The target is a response regulator receiver protein from Anaeromyxobacter, and the binder is a 68-residue minibinder.

Target sequence: MRAIRWDHPDAFDDVLLLVAPDDAHRRVLRERLAQVRGREQPGERGLHPRFKIVAVPGGRESLRRAGGVTIAMVNLELPKGPGLETIRELREAREDLAILAYATTAGASDAMAAVMAGADFFFDCRDESSAALAHVVDLAIERRRLTHTIEKQEADVEEARGRLAQLAGELVGTMPGLWPLHSREDVLPFREAARRYLLAATRFFARDPRGLAKALGVSYFSLRRLLARYDVPFPAARPRK

Starting binder sequence, the first parent sequence: MNKEEIIKLVNDTVKYIVDNIKTISKAEIYARYSNLYRALYSADISIEDKKEIDLYLSISLSVIQFMM

Structure prediction before any mutation:
Amino acid sequence: MRAIRWDHPDAFDDVLLLVAPDDAHRRVLRERLAQVRGREQPGERGLHPRFKIVAVPGGRESLRRAGGVTIAMVNLELPKGPGLETIRELREAREDLAILAYATTAGASDAMAAVMAGADFFFDCRDESSAALAHVVDLAIERRRLTHTIEKQEADVEEARGRLAQLAGELVGTMPGLWPLHSREDVLPFREAARRYLLAATRFFARDPRGLAKALGVSYFSLRRLLARYDVPFPAARPRK
Amino acid sequence: MNKEEIIKLVNDTVKYIVDNIKTISKAEIYARYSNLYRALYSADISIEDKKEIDLYLSISLSVIQFMM
Repeated sequence: MRAIRWDHPDAFDDVLLLVAPDDAHRRVLRERLAQVRGREQPGERGLHPRFKIVAVPGGRESLRRAGGVTIAMVNLELPKGPGLETIRELREAREDLAILAYATTAGASDAMAAVMAGADFFFDCRDESSAALAHVVDLAIERRRLTHTIEKQEADVEEARGRLAQLAGELVGTMPGLWPLHSREDVLPFREAARRYLLAATRFFARDPRGLAKALGVSYFSLRRLLARYDVPFPAARPRK
Repeated sequence: MNKEEIIKLVNDTVKYIVDNIKTISKAEIYARYSNLYRALYSADISIEDKKEIDLYLSISLSVIQFMM
């Protein structure tokens, strides 16, 4: 077999991590996976992605090896195996890792539990007869790539929303044009809106209450009563009720 | 493609697979799901709707084999 781009400096080996506790099972499945890839490549480019297959017995080893892995195949080890916990740990460590759960004895509820734990799909290992395994591996990788892209876009939107909310709060505090009301949720009770306006105004005139009174169009005495009415501290003095 | 159109495409595809469950190959099922995923992520719908439909596709593909 001839590698076309494997000597390229930025090329990564595609690595499939096989996680199963039984050593004999790991050896048999590793050889089966190698044969599927090999059969599709003799003298011709295969449809299946090329993988280096790394087999480990369990969760701790899988977490250590998760860096650089394209896809993990995780044996659920039913009925009481730790496979679901391994899937949860791998998903927590790597949002971009494709995870394919498998078992030889499972029901629909087990497959659903694997997906809810973070697997992209469940594969019933009993059917070994075809390129079906190659197809489900490719589909899991494709699904994970698409899902990861959406999750990144969502995080970027949330960050931008946070920055816009902070900017909007700063604008309200620095611009005396009171009401950039964008929706019904922006409408405040009048007492609270008045209190916020007066608080902002006192910050601009922090040591100048006479200037504040002039700007608000009230007498100095009226200013003290106005601020007290809305529970706004008088500059340099305690609020009056 | 809007939300109603993508949901119809998903439902029609799943119905076709279920109606032919005794004769359809796993390779064809996976190919049809690949097309559904590409259509979903190209659809003009909210991120929340994409995630909801994606989860349905992931679960349904994973459990449909038990009908075979």

Every structure and every outcome described here was computed, not measured, so whether any of these designs truly binds is unknown.

The first candidate carried one substitution, Tyr41Phe, in the binder's second helix. Benchmarked against the parent sequence, it was predicted to rank higher for binding, and it became the new parent. Tyr41 had lain against the target's Leu146, Thr147 and Ile150, with a hydrogen bond to Thr147. Phe41 gave up that bond and rested on Arg145, Leu146 and Thr149 in a shifted pose. The shift also brought the binder's Ala27 against Ala131 and Ala132, and Ala31 against His135. These new nonpolar contacts may have repaid the lost hydrogen bond.

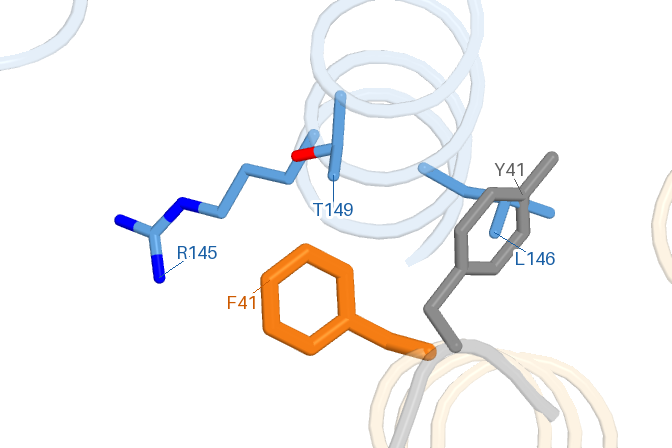
Tyr41Phe, with the old binder laid onto the new pose: old side chain gray, new one orange, and target residues Arg145, Leu146 and Thr149 blue. Here and below, any dashes link polar atoms that lie close in one sampled model; some don't hold up in repeat predictions, and the text doesn't count them.

The next candidate combined Ala27Gly and Leu40Glu, both in helix 2. It was predicted to lose a great deal of affinity for the target, so the parent sequence stayed as it was. Ala27 had rested on the target's Ala131 and Ala132, whereas Gly27 only grazed His135. Leu40 had packed against Leu146, but Glu40 made no more than slight contact with Ile150. A likely reason is that both changes removed nonpolar surface, and one put a charge in its place. The two were tested together, so their shares of the loss cannot be separated.

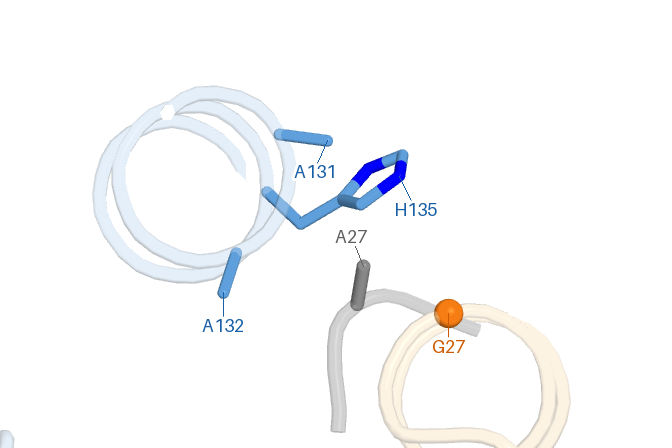
Ala27Gly beside the target's Ala131, Ala132 and His135.

Phe41Arg in helix 2 and Leu55Lys in helix 3 came next, as a pair. One would have expected this candidate, on the computed ranking, to bind the target more tightly than the parent sequence, and both substitutions were carried forward. Arg41 kept the contacts of Phe41 with Arg145, Leu146 and Thr149 and added a salt bridge to the target's Glu142, though it also sat near the like charge of Arg145. Residue 55 had no steady contact with the target before or after. The new charge pairing probably helped, but this candidate alone could not show how much Lys55 contributed.

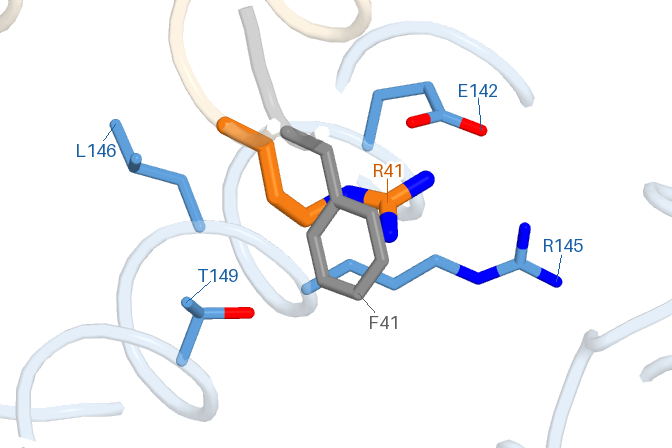
Phe41Arg beside the target's Glu142, Arg145, Leu146 and Thr149.

Two helix 3 substitutions followed, Lys51Tyr and Leu61Met. Benchmarked against the parent sequence, this candidate was predicted to rank about equally for binding, and it was not adopted. Lys51 had touched the target's Ile150 and formed a salt bridge with Glu154; Tyr51 kept the first contact and replaced the second with a hydrogen bond. Met61 stayed on Phe121, as Leu61 had, and also reached Leu139. Both replacements preserved the general character of the contacts, which may be why little changed.

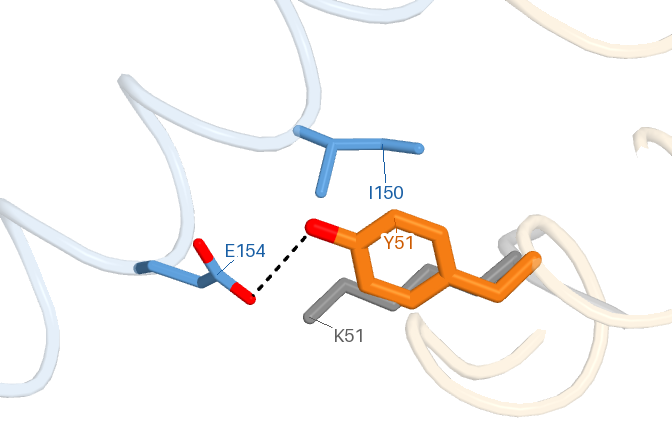
Lys51Tyr beside the target's Ile150 and Glu154.

Ala31His, in helix 2, was tested alone. It was predicted to keep roughly the affinity of the parent sequence, which remained in place. Ala31 had rested against the target's His135, and His31 did the same. The larger, more polar ring found no additional partner, which fits the lack of any clear gain.

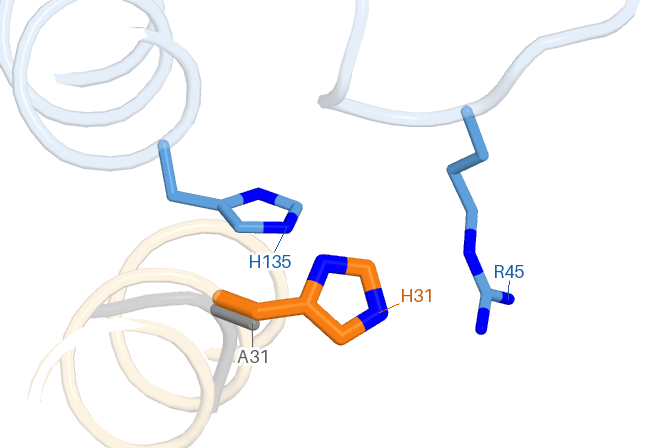
Ala31His beside the target's Arg45 and His135.

Tyr37Glu, also in helix 2, was the next single substitution. One would have expected this candidate to bind the target more weakly than the parent sequence, according to the prediction, and it was set aside. Tyr37 had covered a broad patch of the target: Phe121, Leu139, Glu142, Arg143 and Leu146. Glu37 kept only Glu142 and Arg143, forming a salt bridge with the latter. The new ion pair probably did not make up for the lost contacts with three nonpolar residues.

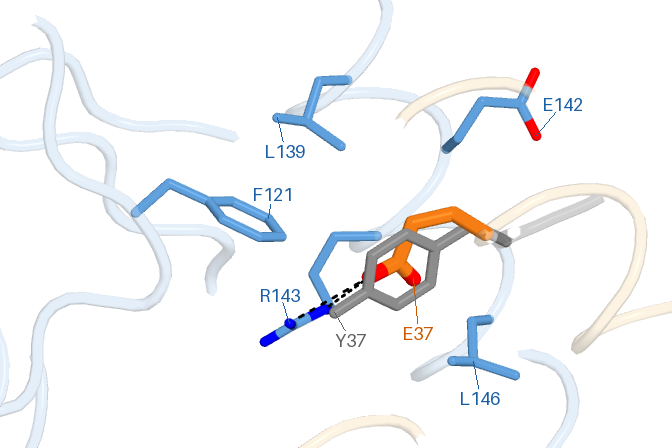
Tyr37Glu beside the target's Phe121, Leu139, Glu142, Arg143 and Leu146.

Ile47Tyr and Phe66Leu, both in helix 3, were then combined. Benchmarked against the parent sequence, the candidate was predicted to rank about level for binding, and the parent was retained. Tyr47 kept the contacts of Ile47 with the target's Gln153 and Glu154 and extended to Ile150 and Val157. Leu66, by contrast, lost the contacts of Phe66 with Ala108 and Ala111 and touched Ser109 instead. A gain at one position may have offset a loss at the other, but the pair cannot settle that.

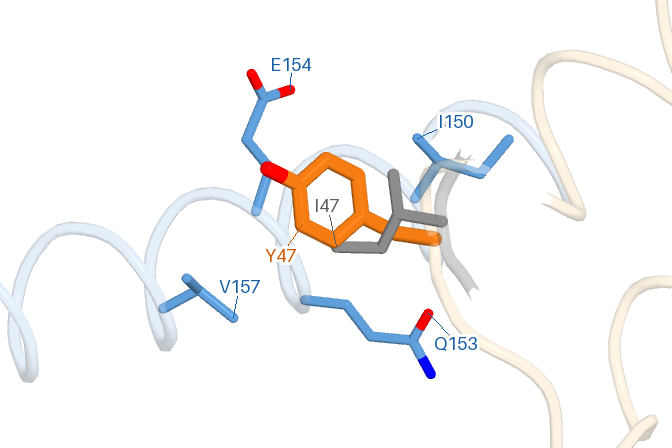
Ile47Tyr beside the target's Ile150, Gln153, Glu154 and Val157.

The next candidate paired Val14Ile in helix 1 with Lys26Leu in helix 2. It was predicted to gain affinity for the target, and both substitutions entered the parent sequence. Residue 14 had no steady contact with the target in either form. Lys26 had formed a salt bridge with Asp124, while Leu26 made only light contact with Asp127 and Ala132. Elsewhere, the binder's Phe66 picked up Gly107 and Phe122. The direct contacts do not explain the improvement, and neither substitution can be credited on its own.

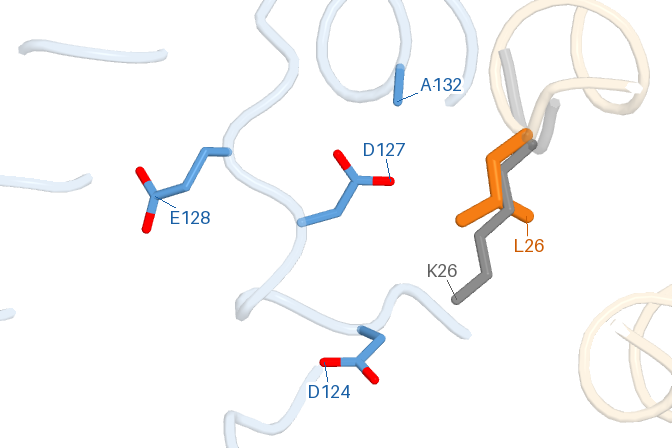
Lys26Leu beside the target's Asp124, Asp127, Glu128 and Ala132.

Ser58His, in helix 3, was tested by itself. One would have expected this candidate, as modelled, to bind the target more weakly than the parent sequence, which was kept. Ser58 had formed a hydrogen bond to the backbone of the target's Asp120, in a loop. His58 retained that bond and also packed against Asp120, but Phe66 lost its contacts with Gly107 and Phe122. The larger ring may simply have been too bulky for this spot.

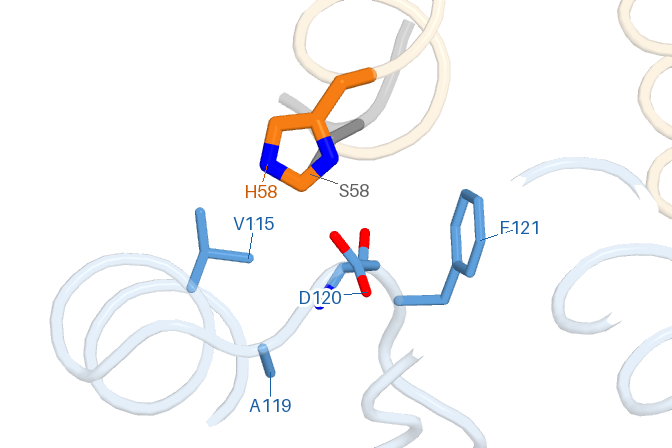
Ser58His beside the target's Val115, Ala119, Asp120 and Phe121.

Leu40Ile in helix 2 and Phe66Tyr in helix 3 made up the following candidate. Benchmarked against the parent sequence, it was predicted to rank about the same for binding and was not carried forward. Ile40 held the contact of Leu40 with the target's Leu146, as might be expected from a side chain of equal size and similar character. Tyr66 kept Ala108 but lost Gly107, Ala111 and Phe122. Meanwhile, the binder's Lys50 gained a contact with Leu146 and a hydrogen bond to Gln153, which may have helped to balance the change.

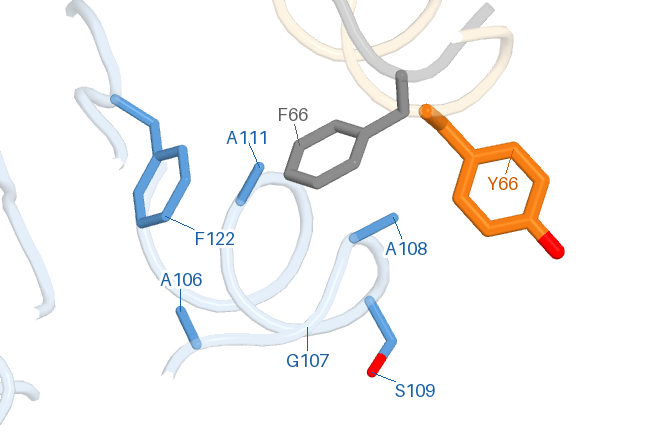
Phe66Tyr beside the target's Ala106, Gly107, Ala108, Ser109, Ala111 and Phe122.

Position 58 was then revisited with Ser58Val. The candidate was predicted to keep about the affinity of the parent sequence, which did not change. Val58 could not make the hydrogen bond of Ser58 to the backbone of Asp120, but it did pack against that residue. Phe66 again lost Gly107 and Phe122, along with Ala111, so those losses alone do not account for the poorer result with His58. Valine is smaller than histidine, which is consistent with size mattering here.

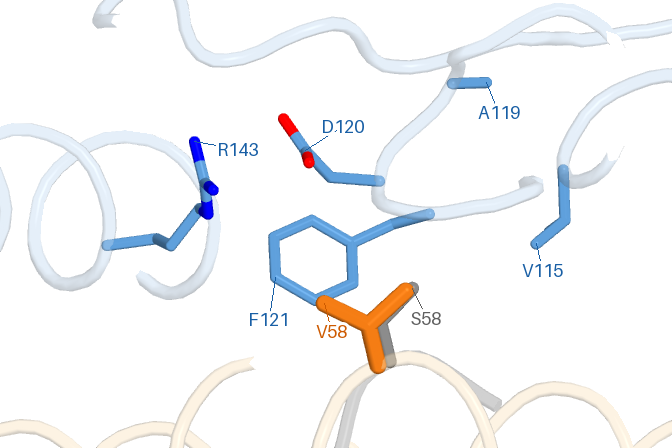
Ser58Val beside the target's Val115, Ala119, Asp120, Phe121 and Arg143.

The next candidate joined Arg38Glu in helix 2 with Lys51Asn in helix 3. One would have expected it, from the computed ranking, to bind the target more weakly than the parent sequence, and it was rejected. Arg38 had formed salt bridges with the target's Asp138 and Glu142. Glu38 instead sat near the like charge of Glu142, although it found a new salt bridge with the target's Arg45. Asn51 lost the salt bridge of Lys51 with Glu154 and barely met Ile150. Reversing the charge beside acidic residues was probably costly, but the shares of the two substitutions remain unknown.

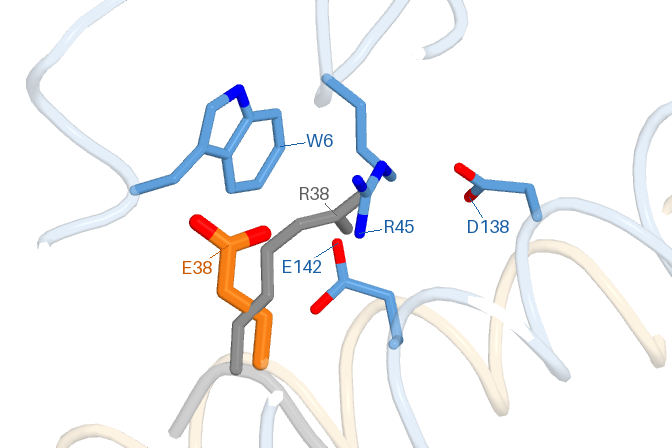
Arg38Glu beside the target's Trp6, Arg45, Asp138 and Glu142.

Ile59Ala and Leu61Tyr, both in helix 3, came together. Benchmarked against the parent sequence, this candidate was predicted to rank lower for binding, so the parent stood. Ile59 had made only light contact with the target's Met112 and Val115, and Ala59 made no steady contact at all. Tyr61 kept Phe121 and added a hydrogen bond to the backbone of Phe122. Nearby, Ser58 lost its hydrogen bond to the backbone of Asp120. The contacts give no clear reason for the drop, nor do they show which substitution caused it.

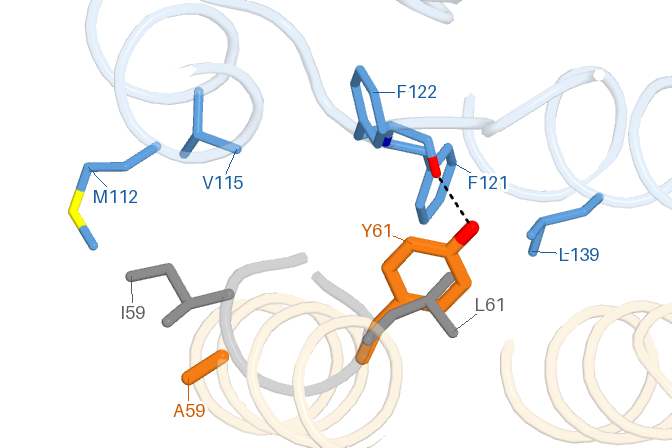
Leu61Tyr and Ile59Ala beside the target's Met112, Val115, Phe121, Phe122 and Leu139.

Lys50Val, in helix 3, was tested alone. It was predicted to hold about the same affinity as the parent sequence, and it was not adopted. Lys50 had packed against the target's Ile150 without any recorded charge pairing. Val50 kept that contact and added Leu146. A nonpolar side chain suits these neighbors, yet the extra contact brought no clear benefit.

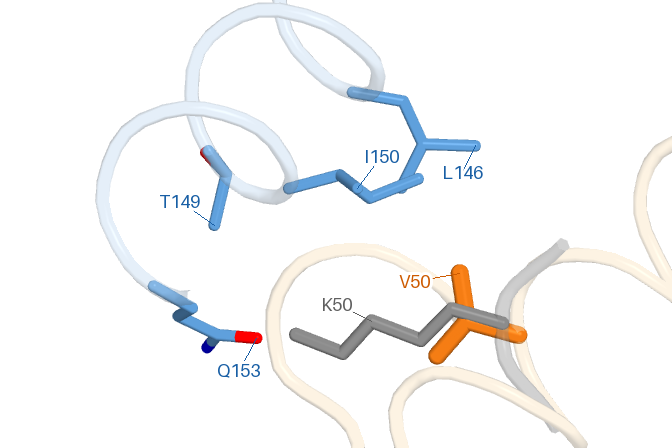
Lys50Val beside the target's Leu146, Thr149, Ile150 and Gln153.

Arg41Tyr returned the original residue to position 41, now with the other accepted substitutions in place. One would have expected this candidate, on the prediction, to bind the target far more weakly than the parent sequence, which was retained. Tyr41 lost the salt bridge with Glu142 and moved from Arg145 and Thr149 to Thr147 and Ile150, while keeping Leu146. Ala31 also lost His135, and Tyr33 lost Leu139. Loss of the positive charge beside Glu142 is a likely contributor. Because this substitution was made alone, it isolates the value of Arg41 over Tyr41.

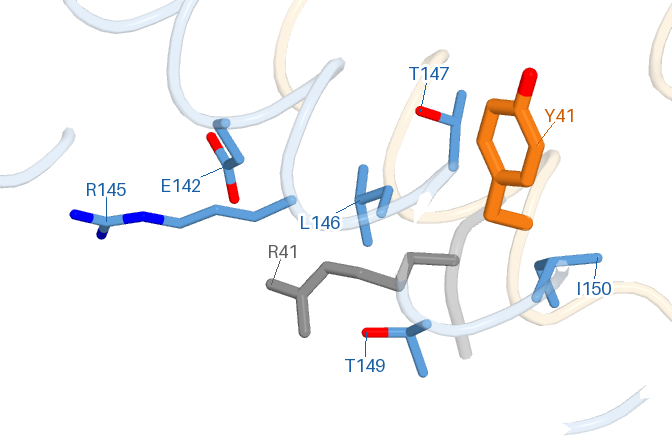
Arg41Tyr beside the target's Glu142, Arg145, Leu146, Thr147, Thr149 and Ile150.

Ala27Leu and Tyr30Trp, both in helix 2, formed the next pair. Benchmarked against the parent sequence, the candidate was predicted to rank far lower for binding, and it was discarded. Leu27 kept the target's Ala131 but exchanged Ala132 for His135. Trp30 kept all the contacts of Tyr30, with Phe123, Ala132, His135 and Val136, and added Leu139. Even so, Ala31 lost His135 and Tyr33 lost Leu139. Two larger side chains may have crowded the helix, though either one could have been responsible.

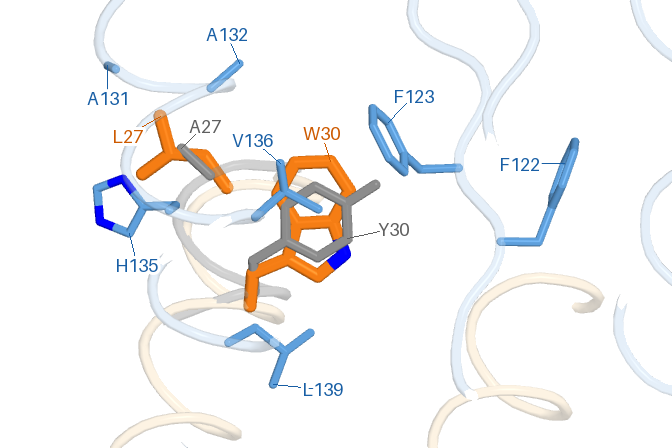
Tyr30Trp and Ala27Leu beside the target's Phe122, Phe123, Ala131, Ala132, His135, Val136 and Leu139.

Phe66Tyr was finally tried without a partner. It was predicted to keep about the affinity of the parent sequence, which was left unchanged. Tyr66 again touched only Ala108, losing Gly107, Ala111 and Phe122, while Tyr30 gained a hydrogen bond to the backbone of Phe122. The aromatic ring was preserved, and the added hydroxyl appeared to make little difference overall.

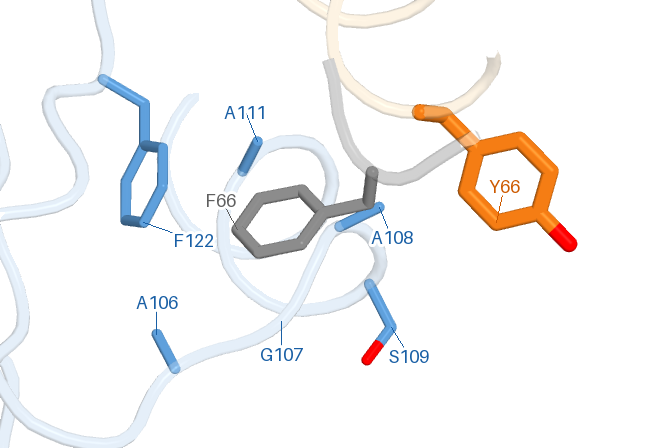
Phe66Tyr beside the target's Ala106, Gly107, Ala108, Ser109, Ala111 and Phe122.

The best design overall was therefore the parent sequence that carried Val14Ile, Lys26Leu, Tyr41Arg and Leu55Lys relative to the start. It was predicted to rank far better than the starting binder.

Final binder sequence: MNKEEIIKLVNDTIKYIVDNIKTISLAEIYARYSNLYRALRSADISIEDKKEIDKYLSISLSVIQFMM

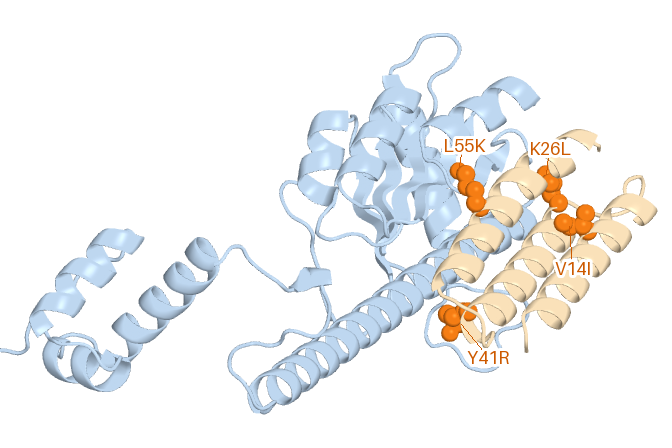
The whole final complex, with the target in pale blue, the binder in pale orange, and the side chains that differ from the start as orange spheres.

Taken together, the predictions favored a binder whose second helix matches a mixed surface, part nonpolar and part acidic. Position 41 gave the clearest lesson: arginine, which can pair with the target's Glu142, was strongly preferred to tyrosine. Position 37 favored a broad aromatic side chain over glutamate. Position 38 appeared to want a positive charge facing Asp138 and Glu142, although its reversal was tested only alongside a change at 51. Small alanine at 27 and tyrosine at 30 are the safer choices, since both candidates that altered 27 fell far behind, each with a second substitution. At 40, a nonpolar residue facing Leu146 seems wise, with the same caution.

The third helix was more forgiving. Position 58 accepted serine or valine but not histidine, which argues against bulk there. Position 50 tolerated lysine or valine, and 66 tolerated phenylalanine or tyrosine. Positions 47, 51 and 61 each accepted at least one change within a pair, so their individual needs are less certain. The predictions advise against placing negative charge beside Glu142, trading wide nonpolar contact for a single ion pair, or enlarging side chains where the fit is already close.